Client: The target is a phage protein with this sequence: MVTKREVVEKRKKLVSLAKKKVSFNKGDKRVYSPKLCVVCGRPLSSLIINENKYIIIQAHTRYHINDLFIVDACSDITSCYRTLKKKGELEEDVDVKQYQARCEEEKGRLLK

The starting binder is a nanobody, numbered sequentially: EVQLVESGGGLVQAGGSLRLSCVASGIKLHRYGVAWYRQPPGNERDWVATILYGNTDYADSVKGRFTVSRDNAKNTLYLQMNSLEPEDTATYYCWDLWNLIWGQGTLVTVSS

The two are predicted to dock like this:
């Protein structure tokens, strides 16, 4: 499991290490192999069988780290959060849990 | 620190099978995404397969012939390669997608 902070840090590391970035939009057609988001594992493209092409099903950015490594990640961080949460791989931040508990306590007082 | 060590490469006849291993130390493979890449002689490094959070994906050229799997108790990633073709000749690399670390590679040669 990973935290939201770790997801932010990983995505920042990709940006800082990349020599080149290329963005892809949902609905674009490409001739490259399908890939998963390196952060959350979400599928980024789907095969169009009778065209031997792929349709982009998730907006993503392709990061060229060096001549040897190319990785993809969802363009929108909230897509990563939803995917990780759906898989049970996203931990809640301790500060968010504390804030939520305080909000519920205050609601209880105000409703009295 | 983090290390990835590939093994299991060798010479095999076309139509044959090999199983590659990638042993990790310093990390738990089940937490991070891991991929297989290959570099044919004199060519660029190509993506082969990825396993991340129980999701697997394969390059079209190997789909149906190659299977990636993981043994969490041994902290090991496997690549089962069946129905090998001369075009599969390459150095195969295991790659930790989270830490952006790779192993030394293991050579696979497929003779006709």
């Amino acid at each position: 499991m990973v935290t939201k902070r770790e997801v932010v840090e990983k995505r920042k590391k990709l940006v800082s290490l990349a020599k080149k970035k290329v963005s892809f939009n949902k609905g674009d057609k490409r001739v490259y192999s399908p890939k998963l988001c390196v952060v959350c594992g979400r599928p980024l493209s789907s095969l169009i069988i009778n065209e031997n092409k792929y349709i982009i099903i998730q907006a993503h950015t392709r990061y060229h780290i060096n001549d040897l490594f190319i990785v993809d990640a969802c363009s929108d961080i909230t897509s990563c959060y939803r995917t990780l949460k759906k898989k049970g791989e996203l931990e809640e931040d301790v500060d968010v849990k504390q804030y939520q508990a305080r909000c519920e306590e205050e609601k209880g007082r105000l409703l009295k | 620190e983090v290390q990835l060590v590939e093994s299991g490469g060798g010479l095999v006849q076309a139509g044959g099978s090999l199983r590659l291993s990638c042993v990790a130390s310093g990390i738990k493979l089940h937490r991070y995404g891991v991929a297989w890449y290959r570099q044919p002689p004199g060519n660029e490094r190509d993506w082969v397969a990825t396993i991340l959070y129980g999701n697997t994906d394969y390059a079209d050229s190997v789909k149906g012939r190659f299977t990636v799997s993981r043994d969490n108790a041994k902290n090991t990633l496997y690549l089962q390669m069946n129905s090998l073709e001369p075009e599969d000749t390459a150095t195969y690399y295991c790659w930790d997608l989270w830490n952006l670390i790779w192993g030394q590679g293991t050579l696979v040669t497929v003779s006709s």

Consultant: All structures and binding effects here are computational predictions, with no experimental measurements behind them.

Client: How do p.Arg31Asn and p.Leu52Thr in the binder change affinity for the target?

Consultant: They probably lower it. In the baseline, our best design so far, CDR1 Arg31 forms a salt bridge with target Glu6, and CDR2 Leu52 packs against target Val38 and Gly41. The mutant has no reliable pose, but losing the charge and shrinking the hydrophobic side chain could both cost binding.

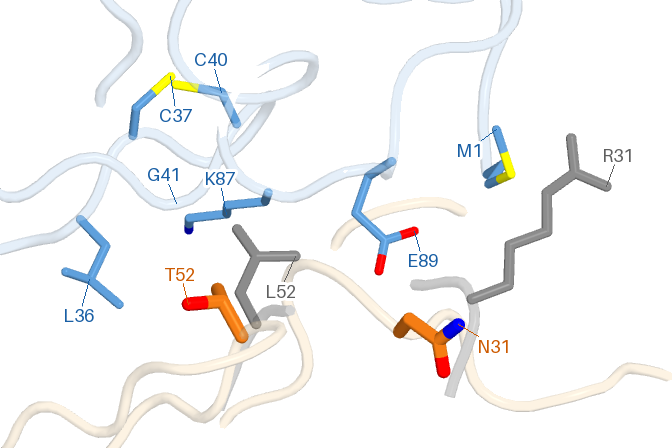
Replacements p.Leu52Thr and p.Arg31Asn are overlaid on the baseline pose near target Met1, Cys40 and Gly41, with old side chains gray, new ones orange and target residues blue. Here and below, any dashes link polar atoms that lie close in one sampled model; the discussion ignores those that don't recur across predictions.

Client: Does the mutant with p.Val34Ile, p.Leu52Arg and p.Trp98Phe retain less affinity than the baseline?

Consultant: Yes, far less is predicted. Binder Val34 has no steady contact, while CDR3 Trp98 lies against target Glu6 and Lys10. Arginine at 52 may suit the nonpolar surface of target Val38 poorly, but without a dependable pose, no single replacement can be blamed.

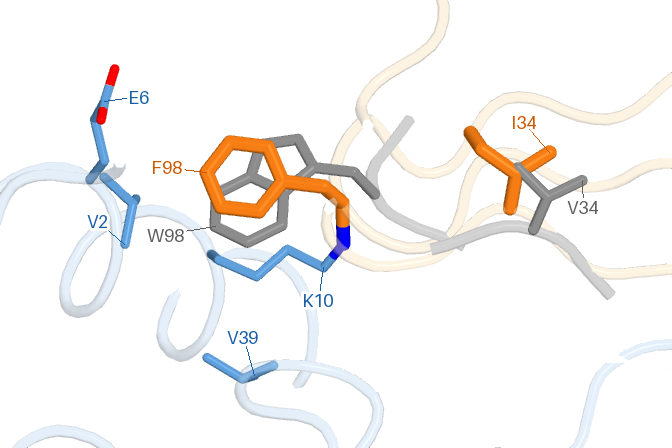
Replacements p.Trp98Phe and p.Val34Ile appear with target Val2, Glu6, Lys10 and Val39.

Client: What do p.Leu52Gln, p.Tyr58Arg and p.Leu97Ile do to affinity?

Consultant: They are expected to reduce it. Binder Leu52 and CDR3 Leu97 both rest on target Val38, while binder Tyr58 makes no lasting contact. The mutant's placement is uncertain, though a polar glutamine and a differently branched isoleucine might cover that valine less well.

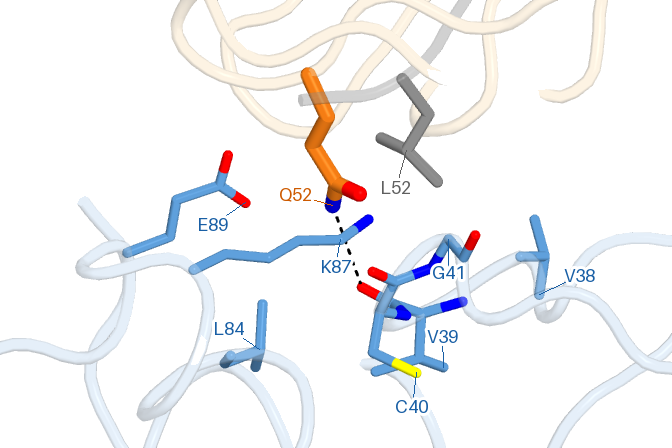
Replacement p.Leu52Gln appears with target Val38, Val39, Cys40 and Gly41.

Client: Does the mutant with p.Leu52Arg and p.Leu97Phe bind more tightly than the baseline?

Consultant: No, predicted binding is weaker. The same two leucines on target Val38 give way to a charge and a bulky ring. No convincing pose emerges, so a preference for compact hydrophobic side chains here is only an inference.

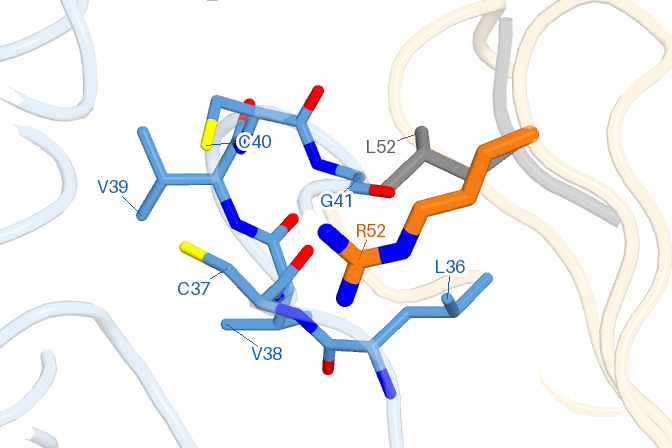
Replacement p.Leu52Arg is overlaid on the baseline pose beside target Leu36 through Gly41.

Client: Is the mutant with p.Thr50Ile, p.Tyr53Ala and p.Asp57Tyr better, worse or the same for binding?

Consultant: Better, by prediction, and it becomes the baseline. All three sit in CDR2. Where Asp57 packs only against target Leu36, Tyr57 also reaches Gly41 and hydrogen bonds to Lys87. Ile50 grazes target Leu36, and Ala53 keeps target Glu89 while giving up Cys40 and Leu84.

Elsewhere, binder Tyr32 gains target Val2 and Val39, although binder Leu97 loses its packing on Val38 and Trp98 its backbone hydrogen bond to Lys10. Tyrosine's broad ring and hydroxyl plausibly suit position 57, but the three replacements share the credit.

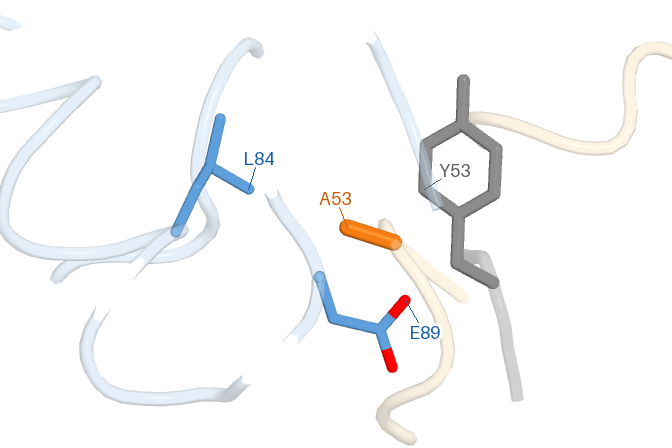
Replacement p.Tyr53Ala appears with target Leu84 and Glu89, with the two binders overlaid.

Client: How do p.Ile27Val and p.Leu100Phe change affinity?

Consultant: They probably raise it, and both are carried forward. CDR1 position 27 has no steady contact either way. In CDR3, Leu100 touches target Lys13, Leu14 and Phe69, whereas Phe100 touches Lys13, Leu14 and Leu17. The ring may cover this largely nonpolar helix face better, even though binder Arg45 and Leu97 each lose a hydrogen bond. Its effect is not isolated, however.

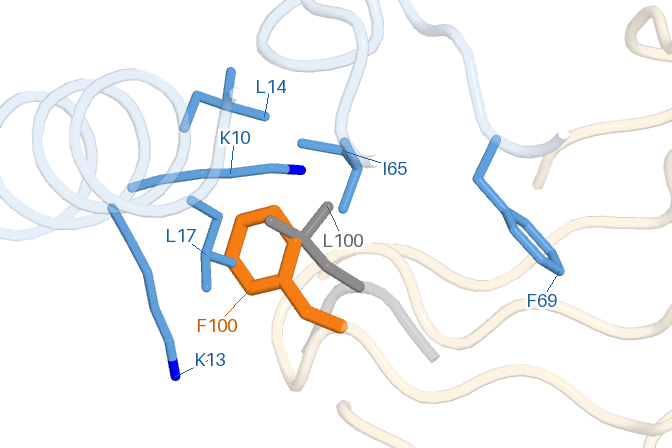
Replacement p.Leu100Phe appears with target Lys13, Leu14, Leu17 and Phe69.

Client: Does the p.Gly33Tyr mutant retain less affinity than the baseline?

Consultant: Yes, it is predicted to retain less. CDR1 Gly33 has no steady contact, while Tyr33 packs against target Lys10 and Val39 and hydrogen bonds to the Val39 backbone. However, neighboring binder Tyr32 loses its own bond to that backbone and shifts from target Val2 to Met1. The new ring seems to compete with a neighbor that is already well placed.

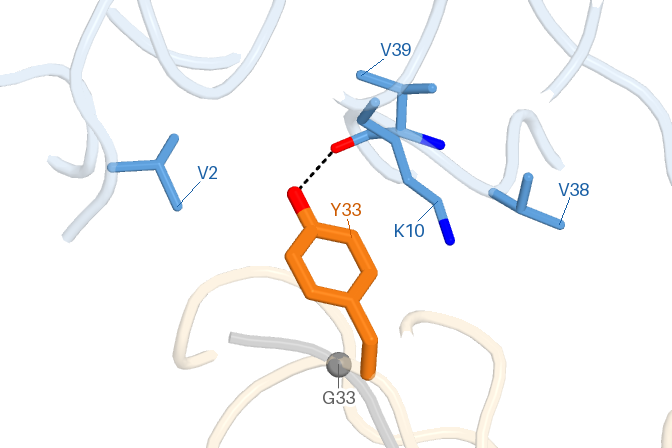
Replacement p.Gly33Tyr appears with target Val2, Lys10, Val38 and Val39.

Client: What do p.Leu52Trp, p.Asn55Leu and p.Trp95Glu do to affinity?

Consultant: They reduce predicted affinity sharply, leaving no trustworthy pose. In the baseline, binder Leu52 meets target Val38 and Cys40, and Asn55 only brushes target Lys87 and Glu89. CDR3 Trp95 covers target Phe69 and Val71. Crowding at 52 or a charge against that hydrophobic pair could be responsible.

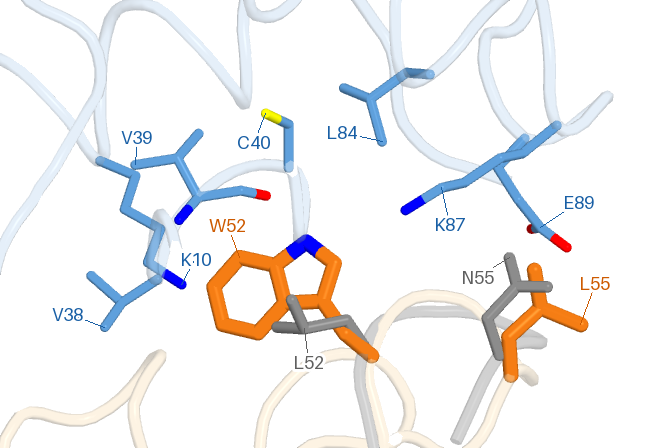
Replacements p.Leu52Trp and p.Asn55Leu are overlaid on the baseline pose near target Val38, Cys40, Lys87 and Glu89.

Client: Does the p.Trp95Arg mutant bind more tightly than the baseline?

Consultant: No, modelled binding is far weaker. This replacement alone removes the ring lying on the target strand at Phe69 and Val71, and the pose becomes unreliable. Both charges tried here appear in much poorer mutants, suggesting that the patch needs a hydrophobic partner.

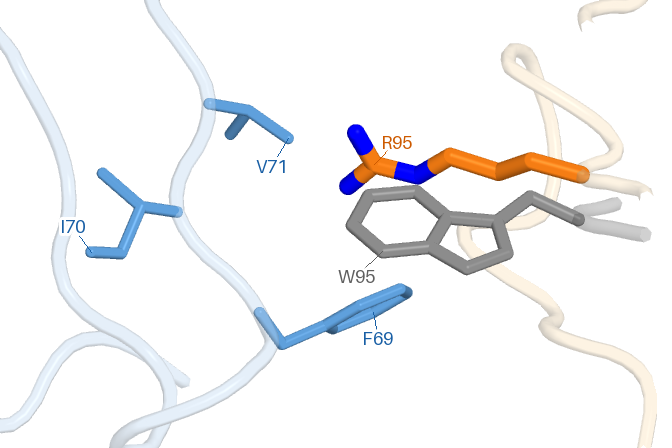
Replacement p.Trp95Arg appears with target Phe69, Ile70 and Val71.

Client: Is the p.Asn55Thr mutant better, worse or the same for binding?

Consultant: It is predicted to be better and becomes the baseline. Like asparagine, threonine at this CDR2 position only skims target Lys87 and Glu89, so its own contacts do not explain the gain. Binder Tyr32, however, adds packing on target Glu6 and Val7 and a backbone hydrogen bond to Lys10. The effect may be indirect, through loop shape.

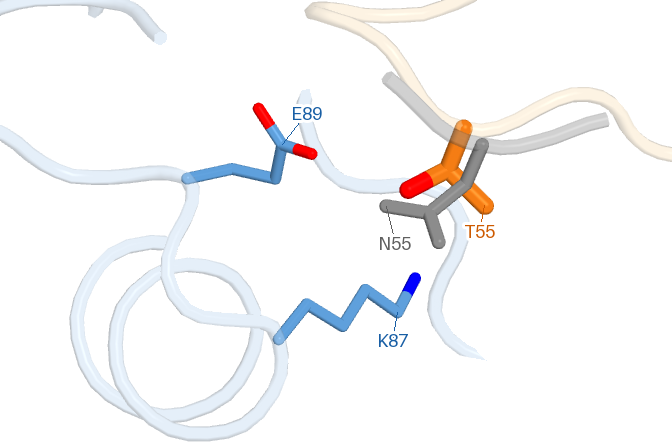
Replacement p.Asn55Thr appears with target Lys87 and Glu89.

Client: How do p.Tyr57Asp, p.Trp98Phe and p.Phe100Leu change affinity?

Consultant: They probably lower it greatly. In this baseline, binder Tyr57 spans target Leu36, Gly41 and Lys87, and Trp98 runs along the helix from Glu6 to Lys13. Binder Phe100 reaches from that helix to target Ile65 and Phe69. The mutant cannot be placed with confidence, but undoing replacements from two earlier gains, at 57 and 100, may explain the drop.

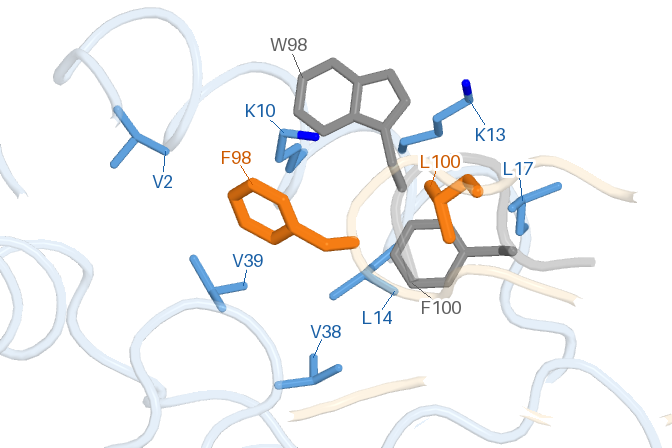
Replacements p.Phe100Leu and p.Trp98Phe appear with target Lys10, Lys13, Leu14 and Leu17.

Client: Does the mutant with p.Gly33Trp, p.Trp98Tyr and p.Phe100Met retain less affinity than the baseline?

Consultant: Yes, much less is expected. Binder Trp33 packs widely and hydrogen bonds to the backbone of target Val38 and Val39, but binder Tyr32 loses target Glu6, Val7 and Lys10 contacts. Binder Tyr98 hydrogen bonds to target Glu9 but no longer packs on Glu6 or Lys13, and Met100 loses target Lys10, Lys13 and Phe69. Again, bulk at 33 may unsettle Tyr32, here alongside thinner CDR3 packing.

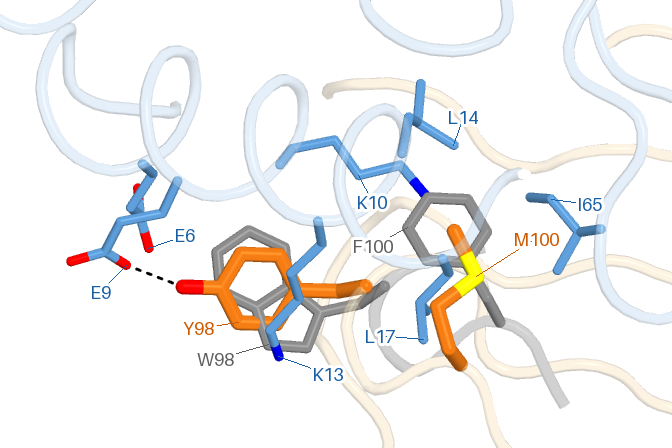
Replacements p.Phe100Met and p.Trp98Tyr appear with target Glu9, Lys10, Lys13, Leu14 and Ile65.

Client: What do p.Gly33Arg and p.Leu97Ile do to affinity?

Consultant: They cause a large predicted drop. Binder Gly33 sits just within reach of target Lys10, while Leu97 hydrogen bonds to that lysine through its backbone and packs on target Val38 and Phe69. With the mutant's pose unresolved, I can only suggest that arginine crowds or repels the lysine, or that isoleucine fits less well.

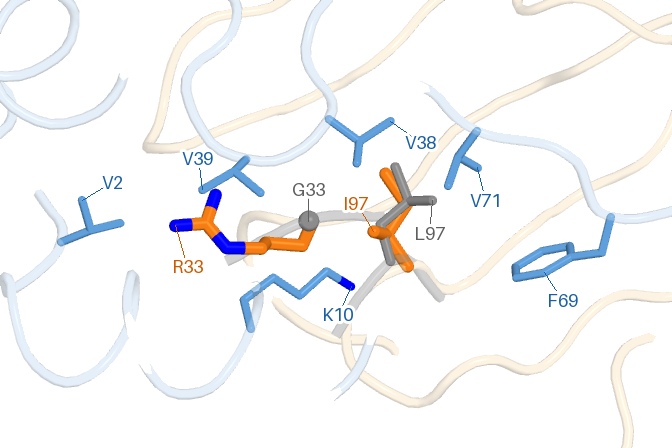
Replacements p.Leu97Ile and p.Gly33Arg appear with target Lys10, Val38, Val39 and Phe69.

Client: Does the mutant with p.Tyr32Thr and p.Gly33His bind more tightly than the baseline?

Consultant: No, computed binding is far weaker. Binder Tyr32 ties target Val2, Glu6, Val7 and Lys10 to the loop at Val39, whereas Thr32 holds no steady contact. Binder Arg31, Leu97 and Trp98 lose contacts too. A hydrogen bond from His33 to the target Val38 backbone and packing of framework Trp47 on target Pro34 apparently cannot compensate.

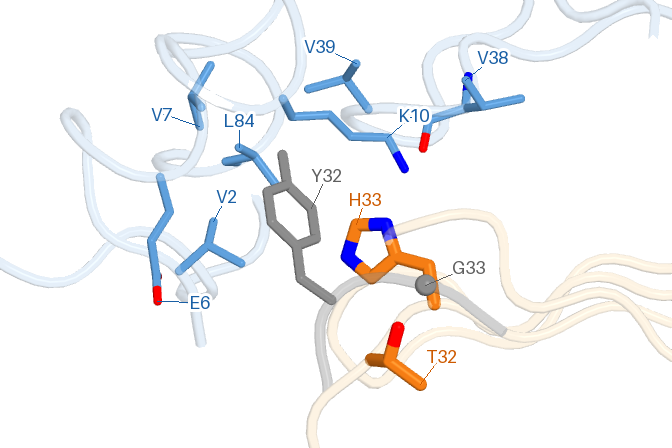
Replacements p.Tyr32Thr and p.Gly33His appear with target Val2, Glu6, Val7, Lys10 and Val39.

Client: Is the mutant with p.Arg31His and p.Phe100Met better, worse or the same for binding?

Consultant: Worse, the predictions say. Binder Arg31 has a salt bridge to target Glu6 and a hydrogen bond to the Met1 backbone, while His31 manages only a hydrogen bond to Glu6. Binder Met100 keeps the hydrophobic partners but loses target Lys10 and Lys13. Both the weaker charge pairing and the missing ring may matter.

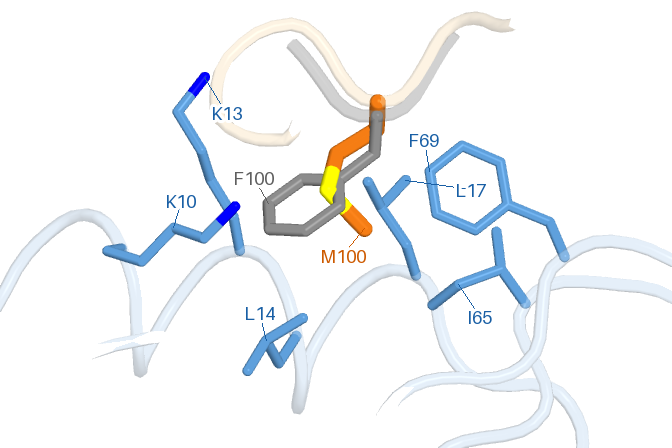
Replacement p.Phe100Met appears with target Lys10, Lys13, Leu14, Leu17, Ile65 and Phe69.

Client: How do p.Gly33Ile, p.Ile50Leu and p.Tyr57Asp change affinity?

Consultant: They probably lower it substantially, and no credible pose results. Binder Ile50 has only a glancing contact with target Leu36. Likelier causes are bulk beside binder Tyr32 and the loss of Tyr57's packing on target Leu36, Gly41 and Lys87, though these cannot be separated.

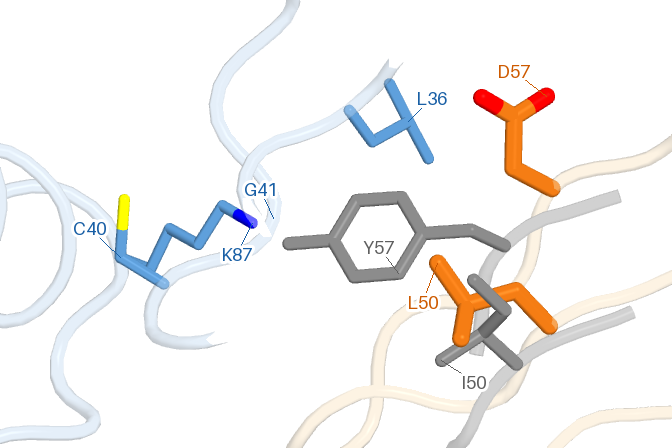
Replacements p.Tyr57Asp and p.Ile50Leu appear with target Leu36, Cys40, Gly41 and Lys87.

Client: Does the p.Trp98Phe mutant retain less affinity than the baseline?

Consultant: No, predicted affinity is about the same, and the baseline keeps Trp98. Phenylalanine still packs on target Glu9 and Lys10 but loses Glu6 and Lys13, while framework Arg45 gains target Leu68. A smaller ring seems sufficient, so the earlier drops involving this replacement probably owe more to its companions.

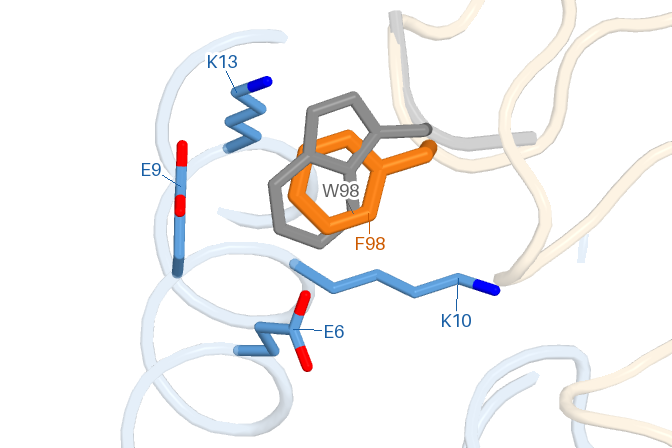
Replacement p.Trp98Phe appears with target Glu6, Glu9, Lys10 and Lys13.

Client: Which design is best overall?

Consultant: The one carrying p.Ile27Val, p.Thr50Ile, p.Tyr53Ala, p.Asn55Thr, p.Asp57Tyr and p.Leu100Phe. It is predicted to bind far better than the starting nanobody, with moderate confidence in its interface.

Its sequence is: EVQLVESGGGLVQAGGSLRLSCVASGVKLHRYGVAWYRQPPGNERDWVAIILAGTTYYADSVKGRFTVSRDNAKNTLYLQMNSLEPEDTATYYCWDLWNFIWGQGTLVTVSS

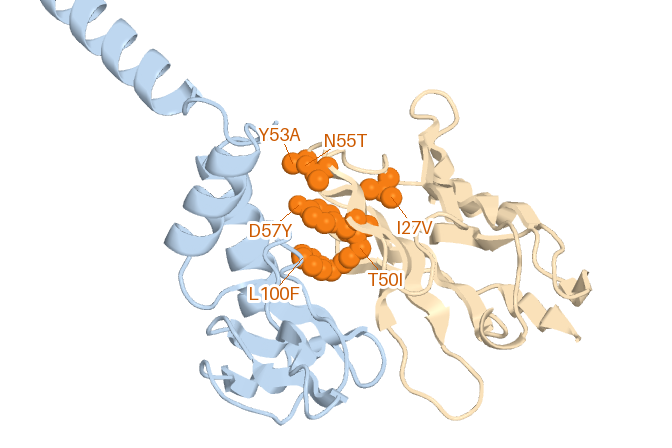
The whole final complex shows the target in pale blue, the binder in pale orange and side chains that differ from the start as orange spheres.

Client: What does this target want from a binder?

Consultant: The predictions favor aromatic and hydrophobic coverage of three surfaces. Along the target helix from Glu6 to Leu17, they favor binder Tyr32, tryptophan or phenylalanine at 98, and Phe100, with positively charged Arg31 pairing with target Glu6. On the target strand at Phe69 and Val71, they favor binder Trp95. Over the target loop from Leu36 to Gly41, they favor binder leucines at 52 and 97 and tyrosine at 57. At the edge, binder Thr55 seems to help indirectly.

They disfavor a charge at binder position 95 and bulk at 33, where every mutant that replaces glycine fares worse, even when it adds contacts. Mutants that replace Leu52, Leu97 or Tyr32, or that restore Asp57, also fare worse, though always with other replacements present, so those preferences are less certain.